The target is a lipoprotein.

Target sequence: MINKTLLAALSVCVISLSGCSSQFEKGMKQGCMNNGGSRSFCSCFYDKMEAHYGEEKLTAIGMMQVKMPEDFEEVSFQSGQQCVHKL

Starting nanobody, numbered sequentially along its chain: QVQLVESGGGLVQAGGSLRLSCAASGNINRPRIMGWYRQTPGSQRELVATIAVFKDKDAGNTNYVDSVKGRFTISGDNAKNTVYLQMSSLKPEDTAVYYCNLQMFHSPQSFFGFYWGQGTQVTVSS

A model of the two together, with the target as the first chain:
């Protein structure tokens, strides 16, 4: 029989699935800021990346659930260029 | 890992010229954006100019803040990993600490790494 502790652990994983995109967005922005980006730059950058790939695909890329797209470095670079005024 | 060394700041009369240099060292063998930002006491740091630097391409796209267009020129020397800001027709309002910045792709988790120089003072007297 599955006890409440195991069910609670499974609930955290299920909540993590729905919160994985939200947690990924926060983590990406925090990593960007930890590397020296401003909050404004990092929000701008995330929005450009999300607009290009979509939230679900961007999250899957960042969580290594899909193969890295071959254009990822180029798209990242171009997205950063569009946000330099916010740095 | 990456270091930026600025030079060329100083005191100059209005209408004069200065050339700032920023030499980058370390592991920078990737596409990157280099540029200059400036800050006066009591204000937020503002963009001055950026240039896209590609490993295997000519000097890339530039951006300038409107207040310096036609007066400032950013350029690069990829062989020396150095960017320059040629400042002409200087005005007292150009007085600021000028910071070199380098942005480059690091990894899928972080996307960009950002590096700042310590800044160089430019003072334009009237």
């Amino acid at each position: 029989m599955i006890n409440k502790t195991l069910l609670a652990a499974l609930s955290v994983c299920v909540i993590s699935l729905s919160g994985c995109s939200s947690q990924f967005e926060k983590g990406m922005k925090q990593g960007c800021m930890n590397n020296g980006g401003s909050r404004s730059f990092c929000s701008c950058f995330y929005d450009k990346m999300e607009a290009h790939y979509g939230e679900e695909k961007l999250t899957a890329i960042g969580m290594m659930q899909v193969k890295m797209p071959e254009d990822f470095e180029e798209v990242s670079f171009q997205s950063g260029q569009q946000c330099v005024h916010k740095l | 890992q990456v270091q930026l060394v600025e030079s060329g700041g100083g005191l100059v009369q209005a209408g004069g010229s200065l050339r700032l240099s920023c030499a980058a060292s370390g592991n920078i063998n990737r596409p990157r954006i280099m540029g200059w930002y400036r800050q006066t006491p009591g204000s937020q740091r503002e963009l001055v100019a950026t240039i896209a630097v590609f490993k295997d391409k000519d000097a890339g796209n530039t951006n300038y803040v409107d207040s310096v267009k036609g007066r400032f020129t950013i350029s690069g020397d990829n062989a020396k990993n150095t960017v320059y800001l040629q400042m002409s027709s200087l005005k007292p309002e150009d007085t600021a600490v000028y910071y070199c910045n380098l942005q480059m792709f690091h990894s899928p988790q972080s996307f960009f790494g950002f590096y700042w120089g310590q800044g160089t003072q430019v003072t334009v007297s009237s």

All structures and binding effects described here are inferred by computation, not observed in experiments.

## Step 1: Positions 101, 105 and 108

With Asn101→Val, Phe105→Tyr and Pro108→Ala in CDR3, the nanobody scores far below the starting design. Originally, Phe105 rests against the target's Phe72, Glu73 and Ser76, Pro108 meets its Met68, and Asn101 only grazes its Leu87. The variant cannot be placed reliably on the target, so there are no new contacts to interpret. The starting sequence remains the working design.

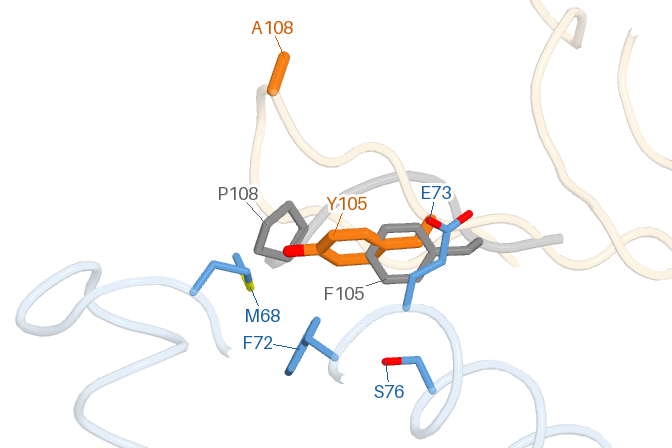
Phe105→Tyr and Pro108→Ala near the target's Met68, Phe72, Glu73 and Ser76, with old side chains gray, new ones orange and target residues blue. Here and below, any dashes link polar atoms that lie close in one sampled model; the discussion ignores those that don't recur across predictions.

## Step 2: Position 31

Pro31→Lys, in CDR1, is predicted to boost binding. Proline lies against the target's Phe77. Lysine keeps that contact and adds a salt bridge to the target's Glu74, which suits a side chain with a long hydrocarbon stem and a charged tip.

Elsewhere, the binder's Asn63 gains contact with the target's Val84, while binder Arg30 loses its salt bridge to Glu73 and binder Gln103 leaves Phe41. The new charge pairing plausibly outweighs these losses. Lys31 joins the working design.

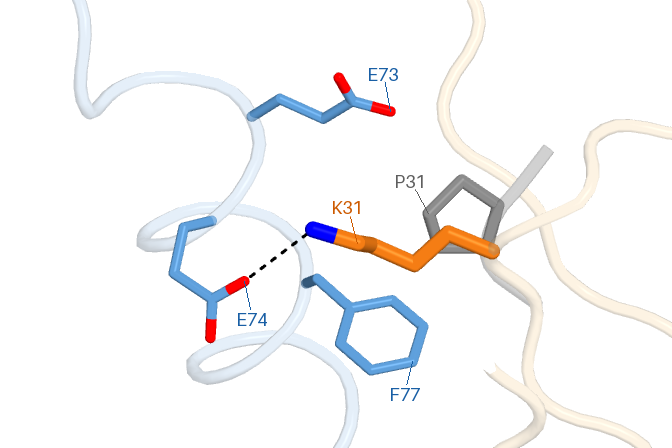
Pro31→Lys beside the target's Glu73, Glu74 and Phe77.

## Step 3: Positions 33, 54, 105 and 108

Ile33→Trp, Phe54→Met, Phe105→Lys and Pro108→Arg together are expected to hurt badly. In the working design, Ile33 spans the target's Phe77, Gln81 and Val84, Phe54 also meets Phe77, and Phe105 and Pro108 both touch the target's Phe72. No dependable binding arrangement emerges after the swaps. Tryptophan's bulk or the new charges beside an aromatic surface could be responsible, but their effects cannot be separated. None is kept.

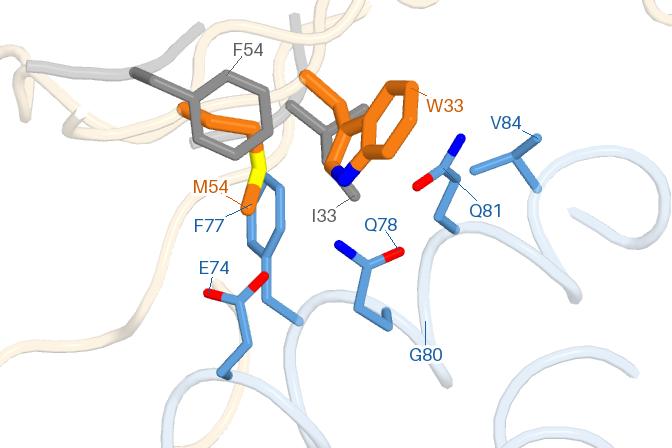
Ile33→Trp and Phe54→Met with the target's Phe77, Gly80, Gln81 and Val84.

## Step 4: Positions 105, 108 and 114

Combining Phe105→Ala, Pro108→Leu and Phe114→Tyr is predicted to diminish binding sharply. Before the swaps, Phe114 sits among the target's Cys32, Asn35, Gly36, Gly37, Phe41 and Leu87, and its backbone forms a hydrogen bond with that of Asn35. The variant's position on the target is uncertain. Alanine removes the ring that covered the target's Phe72 and Ser76, while tyrosine adds a hydroxyl in close quarters, and either might be costly. The working design stands.

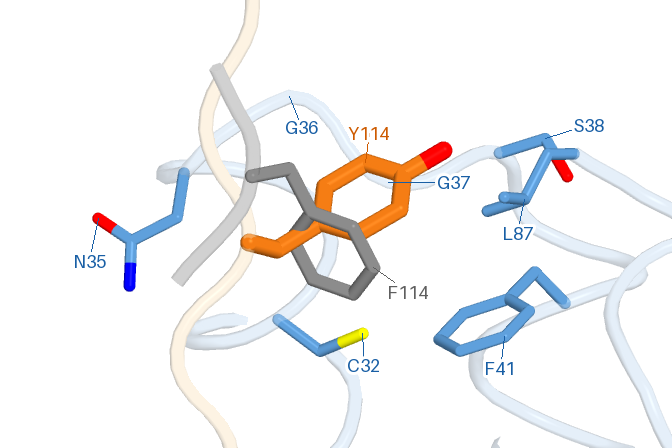
Phe114→Tyr among the target's Cys32, Asn35, Gly36, Gly37, Phe41 and Leu87.

## Step 5: Positions 54, 101 and 111

A variant carrying Phe54→Val, Asn101→Gly and Phe111→Leu is expected to be a weaker binder. The original Phe111 occupies a hydrophobic patch formed by the target's Met28, Phe45 and Phe72, while Phe54 contacts its Phe77 and Asn101 contributes little direct contact. Every swap shrinks a side chain, but without a trustworthy model of the complex, the loss cannot be located. The set is dropped.

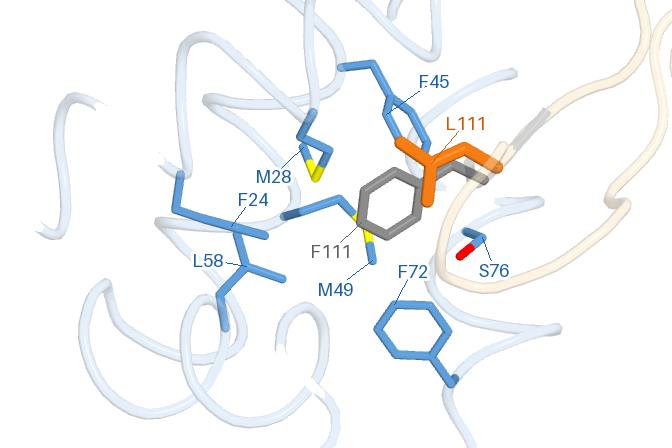
Phe111→Leu near the target's Met28, Phe45 and Phe72.

## Step 6: Position 111

On its own, Phe111→Leu scores about level with the working design. Leucine reaches the target's Met28, Phe45 and Phe72 just as phenylalanine does, and the binder's Phe112 gains contact with the target's Phe77. The patch apparently accepts a hydrophobic side chain without a ring. This also suggests that the loss in step 5 involves the swaps at 54 or 101. Phe111 stays for now.

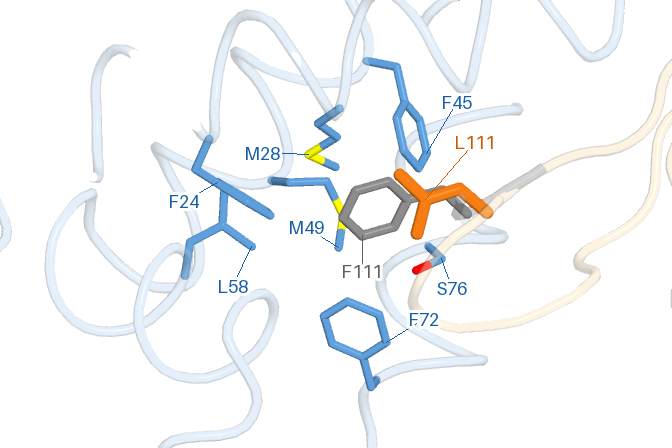
Phe111→Leu with the target's Phe24, Met28, Phe45, Met49 and Phe72.

## Step 7: Position 114

Phe114→His is expected to hurt. Histidine preserves the backbone hydrogen bond to the target's Asn35 and still meets Gly36, Gly37, Phe41 and Leu87, but no longer packs against Cys32 or Asn35. The binder's Ile33 picks up the target's Gly80. A likely reason for the decline is that histidine's polar ring is a poor match for largely nonpolar surroundings. The swap is discarded.

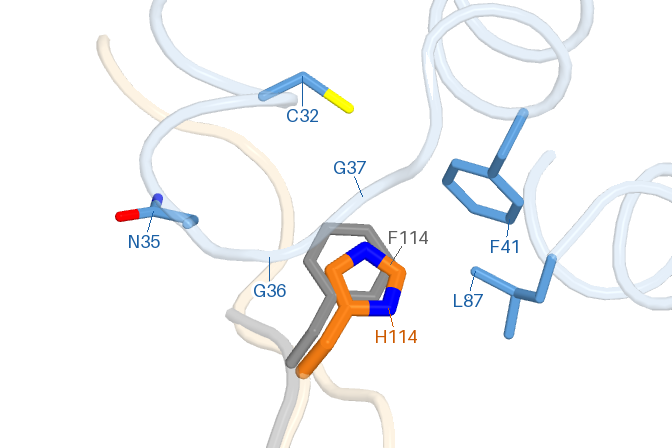
Phe114→His beside the target's Cys32, Asn35, Gly36, Gly37, Phe41 and Leu87.

## Step 8: Positions 33, 52 and 114

Ile33→Leu, Ala52→Tyr and Phe114→Ala leave the nanobody scoring far below the working design. Both Ile33 and Ala52 previously lay against the target's Phe77, and Phe114 filled the space beside its Phe41 and Leu87. Alanine would leave much of that space empty, while tyrosine needs far more room at 52. These explanations remain tentative because the modelled complex is unreliable. Nothing carries forward.

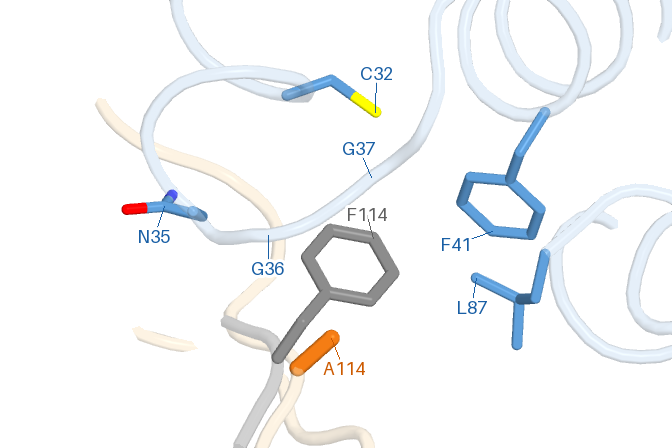
Phe114→Ala with the target's Cys32, Asn35, Phe41 and Leu87.

## Step 9: Position 110

Ser110→Thr, in CDR3, is predicted to leave binding essentially unchanged. Serine only brushes the target's Asn35 in the working design, whereas the threonine variant makes a backbone hydrogen bond to it. An extra hydrogen bond need not be an advantage, since its partners must give up bonds to water. Ser110 is retained.

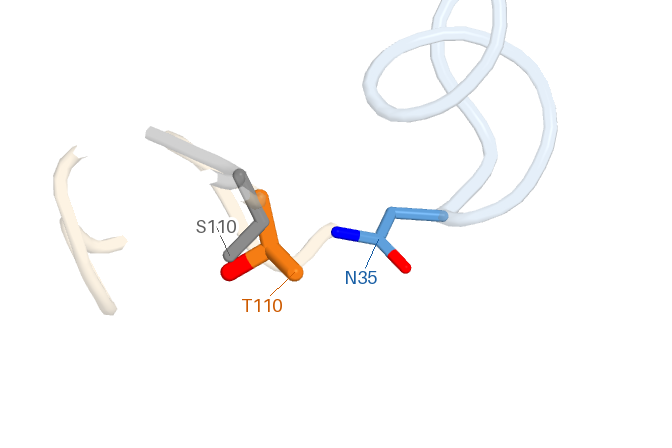
Ser110→Thr next to the target's Asn35.

## Step 10: Position 111

Phe111→Met is expected neither to help nor to hurt. Methionine keeps contact with the target's Met28 but gives up Phe45 and Phe72, while the binder's Phe112 gains the target's Phe41. That gain may compensate, or the patch may simply tolerate several hydrophobic shapes, as the leucine result suggests. The working design is unchanged.

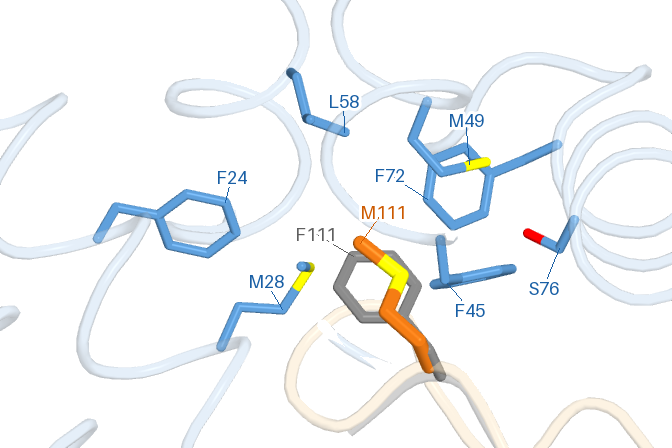
Phe111→Met near the target's Met28, Phe45 and Phe72.

## Step 11: Positions 33, 103 and 111

Together, Ile33→Leu, Gln103→Met and Phe111→Leu are predicted to boost binding greatly. Both leucines preserve their predecessors' contacts. At 103 in CDR3, glutamine lay against the target's Leu87, whereas methionine reaches its Phe41, Gly80 and Val84. The binder's Phe112 also gains Phe41 and Phe77, although binder positions 50, 52 and 63 lose packing.

Replacing a polar amide with a flexible hydrophobic chain suits this nonpolar surface. Leu111 alone made little difference, so Met103 is an appealing explanation, but its effect cannot be separated from that of Leu33 or the combination. All three enter the working design.

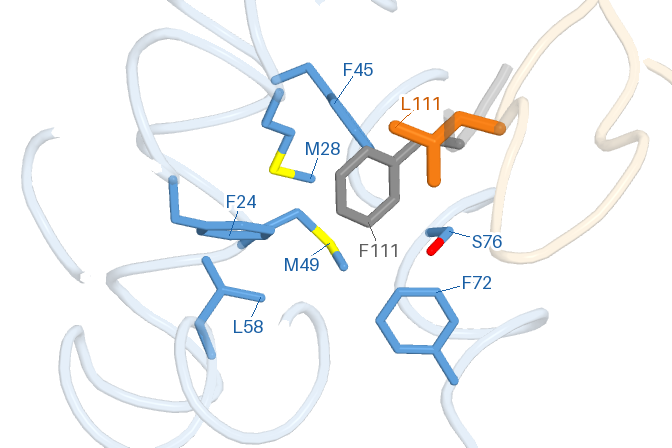
Phe111→Leu among the target's Phe24, Met28, Phe45 and Phe72.

## Step 12: Positions 32, 33, 52 and 105

Arg32→Ser, Leu33→Phe, Ala52→Val and Phe105→Ile are predicted to diminish binding. Position 32 stays peripheral. Phe33 keeps the target's Val84 but loses Phe77 and Gln81, Val52 gains Phe77, and Ile105 trades the target's Phe72 for Phe77.

Around them, the binder's Arg30 recovers its salt bridge and Ser110 moves from the target's Asn35 to Phe72 and Ser76, while binder Pro108 and Leu111 each lose packing. A poorly fitting ring at 33 is one possible cause within this broad rearrangement. The swaps are set aside.

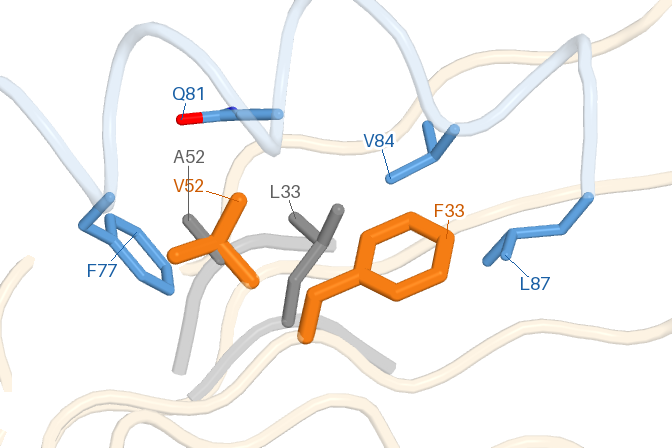
Leu33→Phe and Ala52→Val with the target's Phe77, Gln81, Val84 and Leu87.

## Step 13: Positions 32, 103, 105 and 112

With Arg32→Tyr, Met103→Ala, Phe105→Leu and Phe112→Pro, the design is expected to be a much weaker binder. Tyr32 remains marginal, and Ala103 has no lasting contact. Pro112 makes a backbone hydrogen bond to the target's Asn35 but loses phenylalanine's packing against Phe41, Phe45, Ser76, Phe77 and Gly80.

The nanobody shifts on the target, and Leu105 leaves Phe72, Glu73 and Ser76 for Phe41, Phe77 and Gly80. Shrinking both 103 and 112 may remove too much hydrophobic bulk from the same area. The working design keeps its residues.

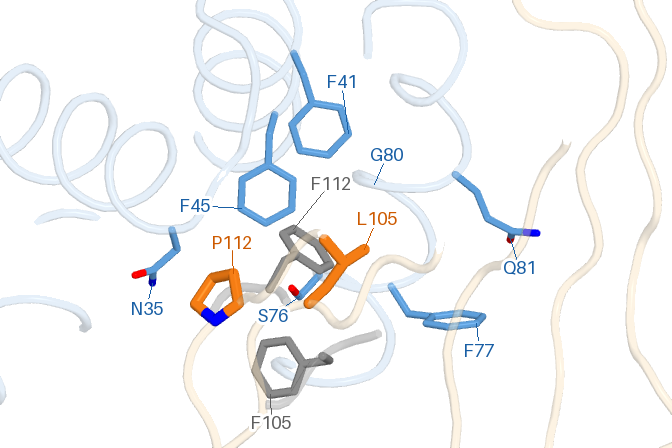
Phe105→Leu and Phe112→Pro with the target's Asn35, Phe41, Phe45, Phe77 and Gly80.

## Step 14: Position 52

Ala52→Thr, in CDR2, is expected to help. Alanine now only skims the target's Gln81, whereas threonine reaches its Phe77, restoring a contact lost in step 11. The binder's Phe112 also gains a backbone hydrogen bond to the target's Asn35. The slightly larger side chain probably closes a small gap beside the aromatic ring. Thr52 is carried forward.

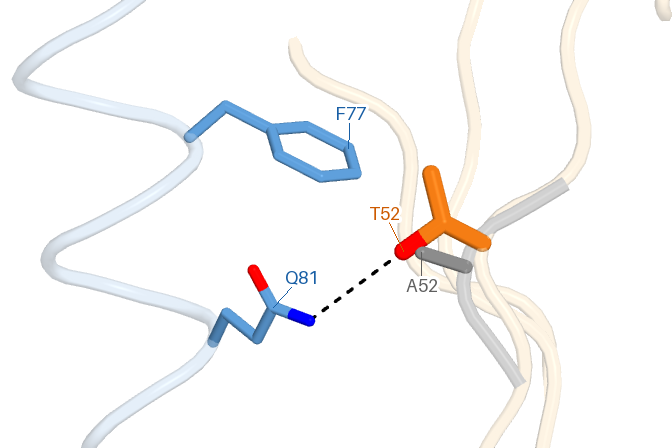
Ala52→Thr beside the target's Phe77 and Gln81.

## Step 15: Positions 33, 103, 108 and 114

The combination of Leu33→Ile, Met103→Leu, Pro108→Val and Phe114→Val scores well below the working design, a large drop. Ile33 matches leucine's contacts, but Leu103 loses the target's Val84 and Val108 loses its Phe72. Val114 makes the backbone hydrogen bond to the target's Asn35 and keeps Gly36 and Leu87, yet falls short of Gly37 and Phe41. Every new residue is hydrophobic, which suggests that reach and shape matter too. None is adopted.

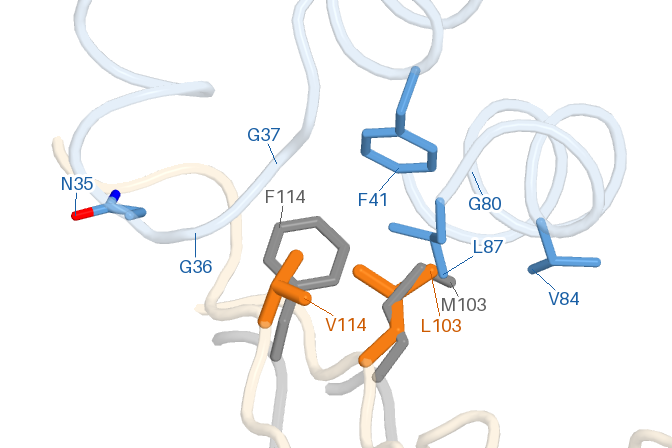
Phe114→Val and Met103→Leu with the target's Asn35, Gly37, Phe41, Gly80, Val84 and Leu87.

## Step 16: Positions 105, 110, 112 and 114

Phe105→Leu, Ser110→Tyr, Phe112→Pro and Phe114→Ile yield what is expected to be a stronger binder. Leu105 exchanges the target's Phe72 for Phe77, while Tyr110 gives up a backbone hydrogen bond to Asn35 and covers Met68, Phe72 and Glu73. Pro112 releases the target's Ser76 and Gly80 but holds Phe41, Phe45 and its own bond to Asn35. Ile114 keeps phenylalanine's packing and adds a backbone bond to Asn35.

The binder's Met103 moves from the target's Phe41 and Val84 to Phe77, Leu111 gains Gly31, and Leu33 lets go of Phe77. Leu105 and Pro112 also appeared in step 13, so their context seems to matter: here methionine remains at 103, and tyrosine covers ground that 105 vacates. All four swaps join the working design, with the credit shared.

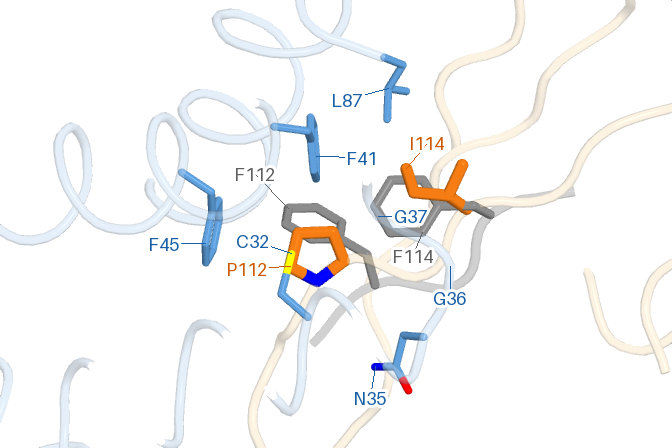
Phe114→Ile and Phe112→Pro with the target's Asn35, Gly36, Gly37, Phe41, Phe45 and Leu87.

## Step 17: Positions 106, 110 and 112

His106→Ser, Tyr110→His and Pro112→Asp are predicted to diminish binding severely. Position 106 loses its faint contact with the target's Asn35, and His110 sustains none of tyrosine's packing on Met68, Phe72 and Glu73. Asp112 touches Asn35 but loses the hydrogen bond, along with Phe41 and Phe45. A carboxylate is ill suited to those aromatic rings, and the more polar loop probably cannot stay against the hydrophobic surface. The set is rejected.

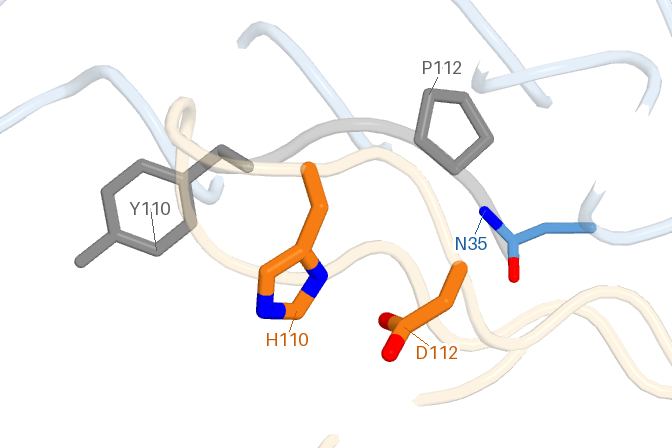
Pro112→Asp and Tyr110→His with the target's Asn35, the old binder laid onto the new pose.

## Step 18: Positions 52, 105, 108 and 113

With Thr52→Phe, Leu105→Val, Pro108→Lys and Gly113→Asp, the design scores about the same as the working design. Phe52 still meets the target's Phe77, and Val105 retains Glu73, Ser76 and Phe77. Lys108 loses proline's slight contact with the target's Met68, and Asp113, like glycine, hardly reaches its Asn35. Elsewhere, the binder's Gln109 and Tyr110 gain hydrogen bonds and Met103 regains Phe41, while Ile114 loses Gly37. The charges are probably tolerated because they sit at the margins. These swaps are not kept.

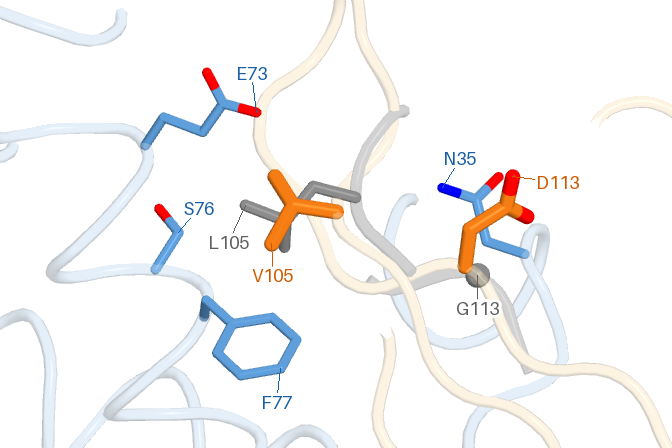
Leu105→Val and Gly113→Asp with the target's Asn35, Glu73, Ser76 and Phe77.

## The resulting design

The best design overall is the one from step 16, carrying Pro31→Lys, Ile33→Leu, Ala52→Thr, Gln103→Met, Phe105→Leu, Ser110→Tyr, Phe111→Leu, Phe112→Pro and Phe114→Ile. It is predicted to bind far better than the starting nanobody, and its interface is modelled with confidence.

Final sequence: QVQLVESGGGLVQAGGSLRLSCAASGNINRKRLMGWYRQTPGSQRELVATITVFKDKDAGNTNYVDSVKGRFTISGDNAKNTVYLQMSSLKPEDTAVYYCNLMMLHSPQYLPGIYWGQGTQVTVSS

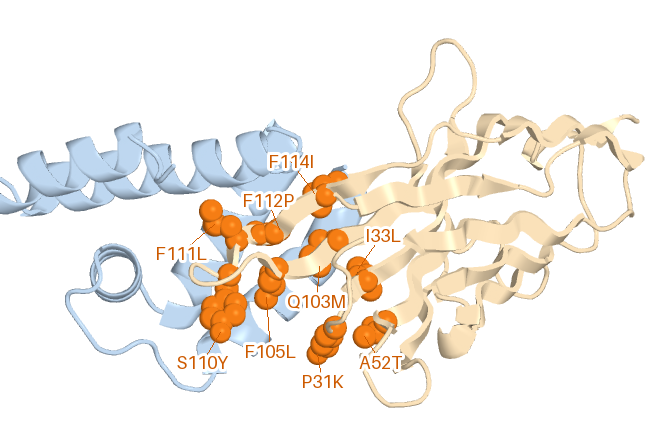
The whole final complex, with the target pale blue, the binder pale orange and side chains that differ from the start as orange spheres.

## What the predictions favor

The predictions favor hydrophobic coverage of the target's helices, supplied mainly by CDR3. The binder's Met103 and Leu105 lie against the target's Phe77, Tyr110 covers Met68 and Phe72, Leu111 meets Met28, and Pro112 faces Phe41 and Phe45. Position 114 appears to need a nonpolar side chain long enough to reach the target's Phe41 and Leu87, such as isoleucine or phenylalanine. The backbone at 112 and 114 ties the loop to the target's Asn35.

Outside CDR3, the favored residues are lysine at 31 to pair with the target's Glu74, an aliphatic side chain at 33 against Gln81 and Val84, and threonine rather than alanine at 52 to reach Phe77. The unchanged framework residues Tyr37, Leu47 and Trp116 hold the target's Val84, His85 and Leu87.

The predictions disfavor histidine at 114. More tentatively, since these swaps came only in groups, they disfavor aromatic rings at 33, alanine at 103, very short side chains at 114, histidine at 110 and a charge at 112. Charged residues seem best placed where they find a partner or stay at the edge of the interface.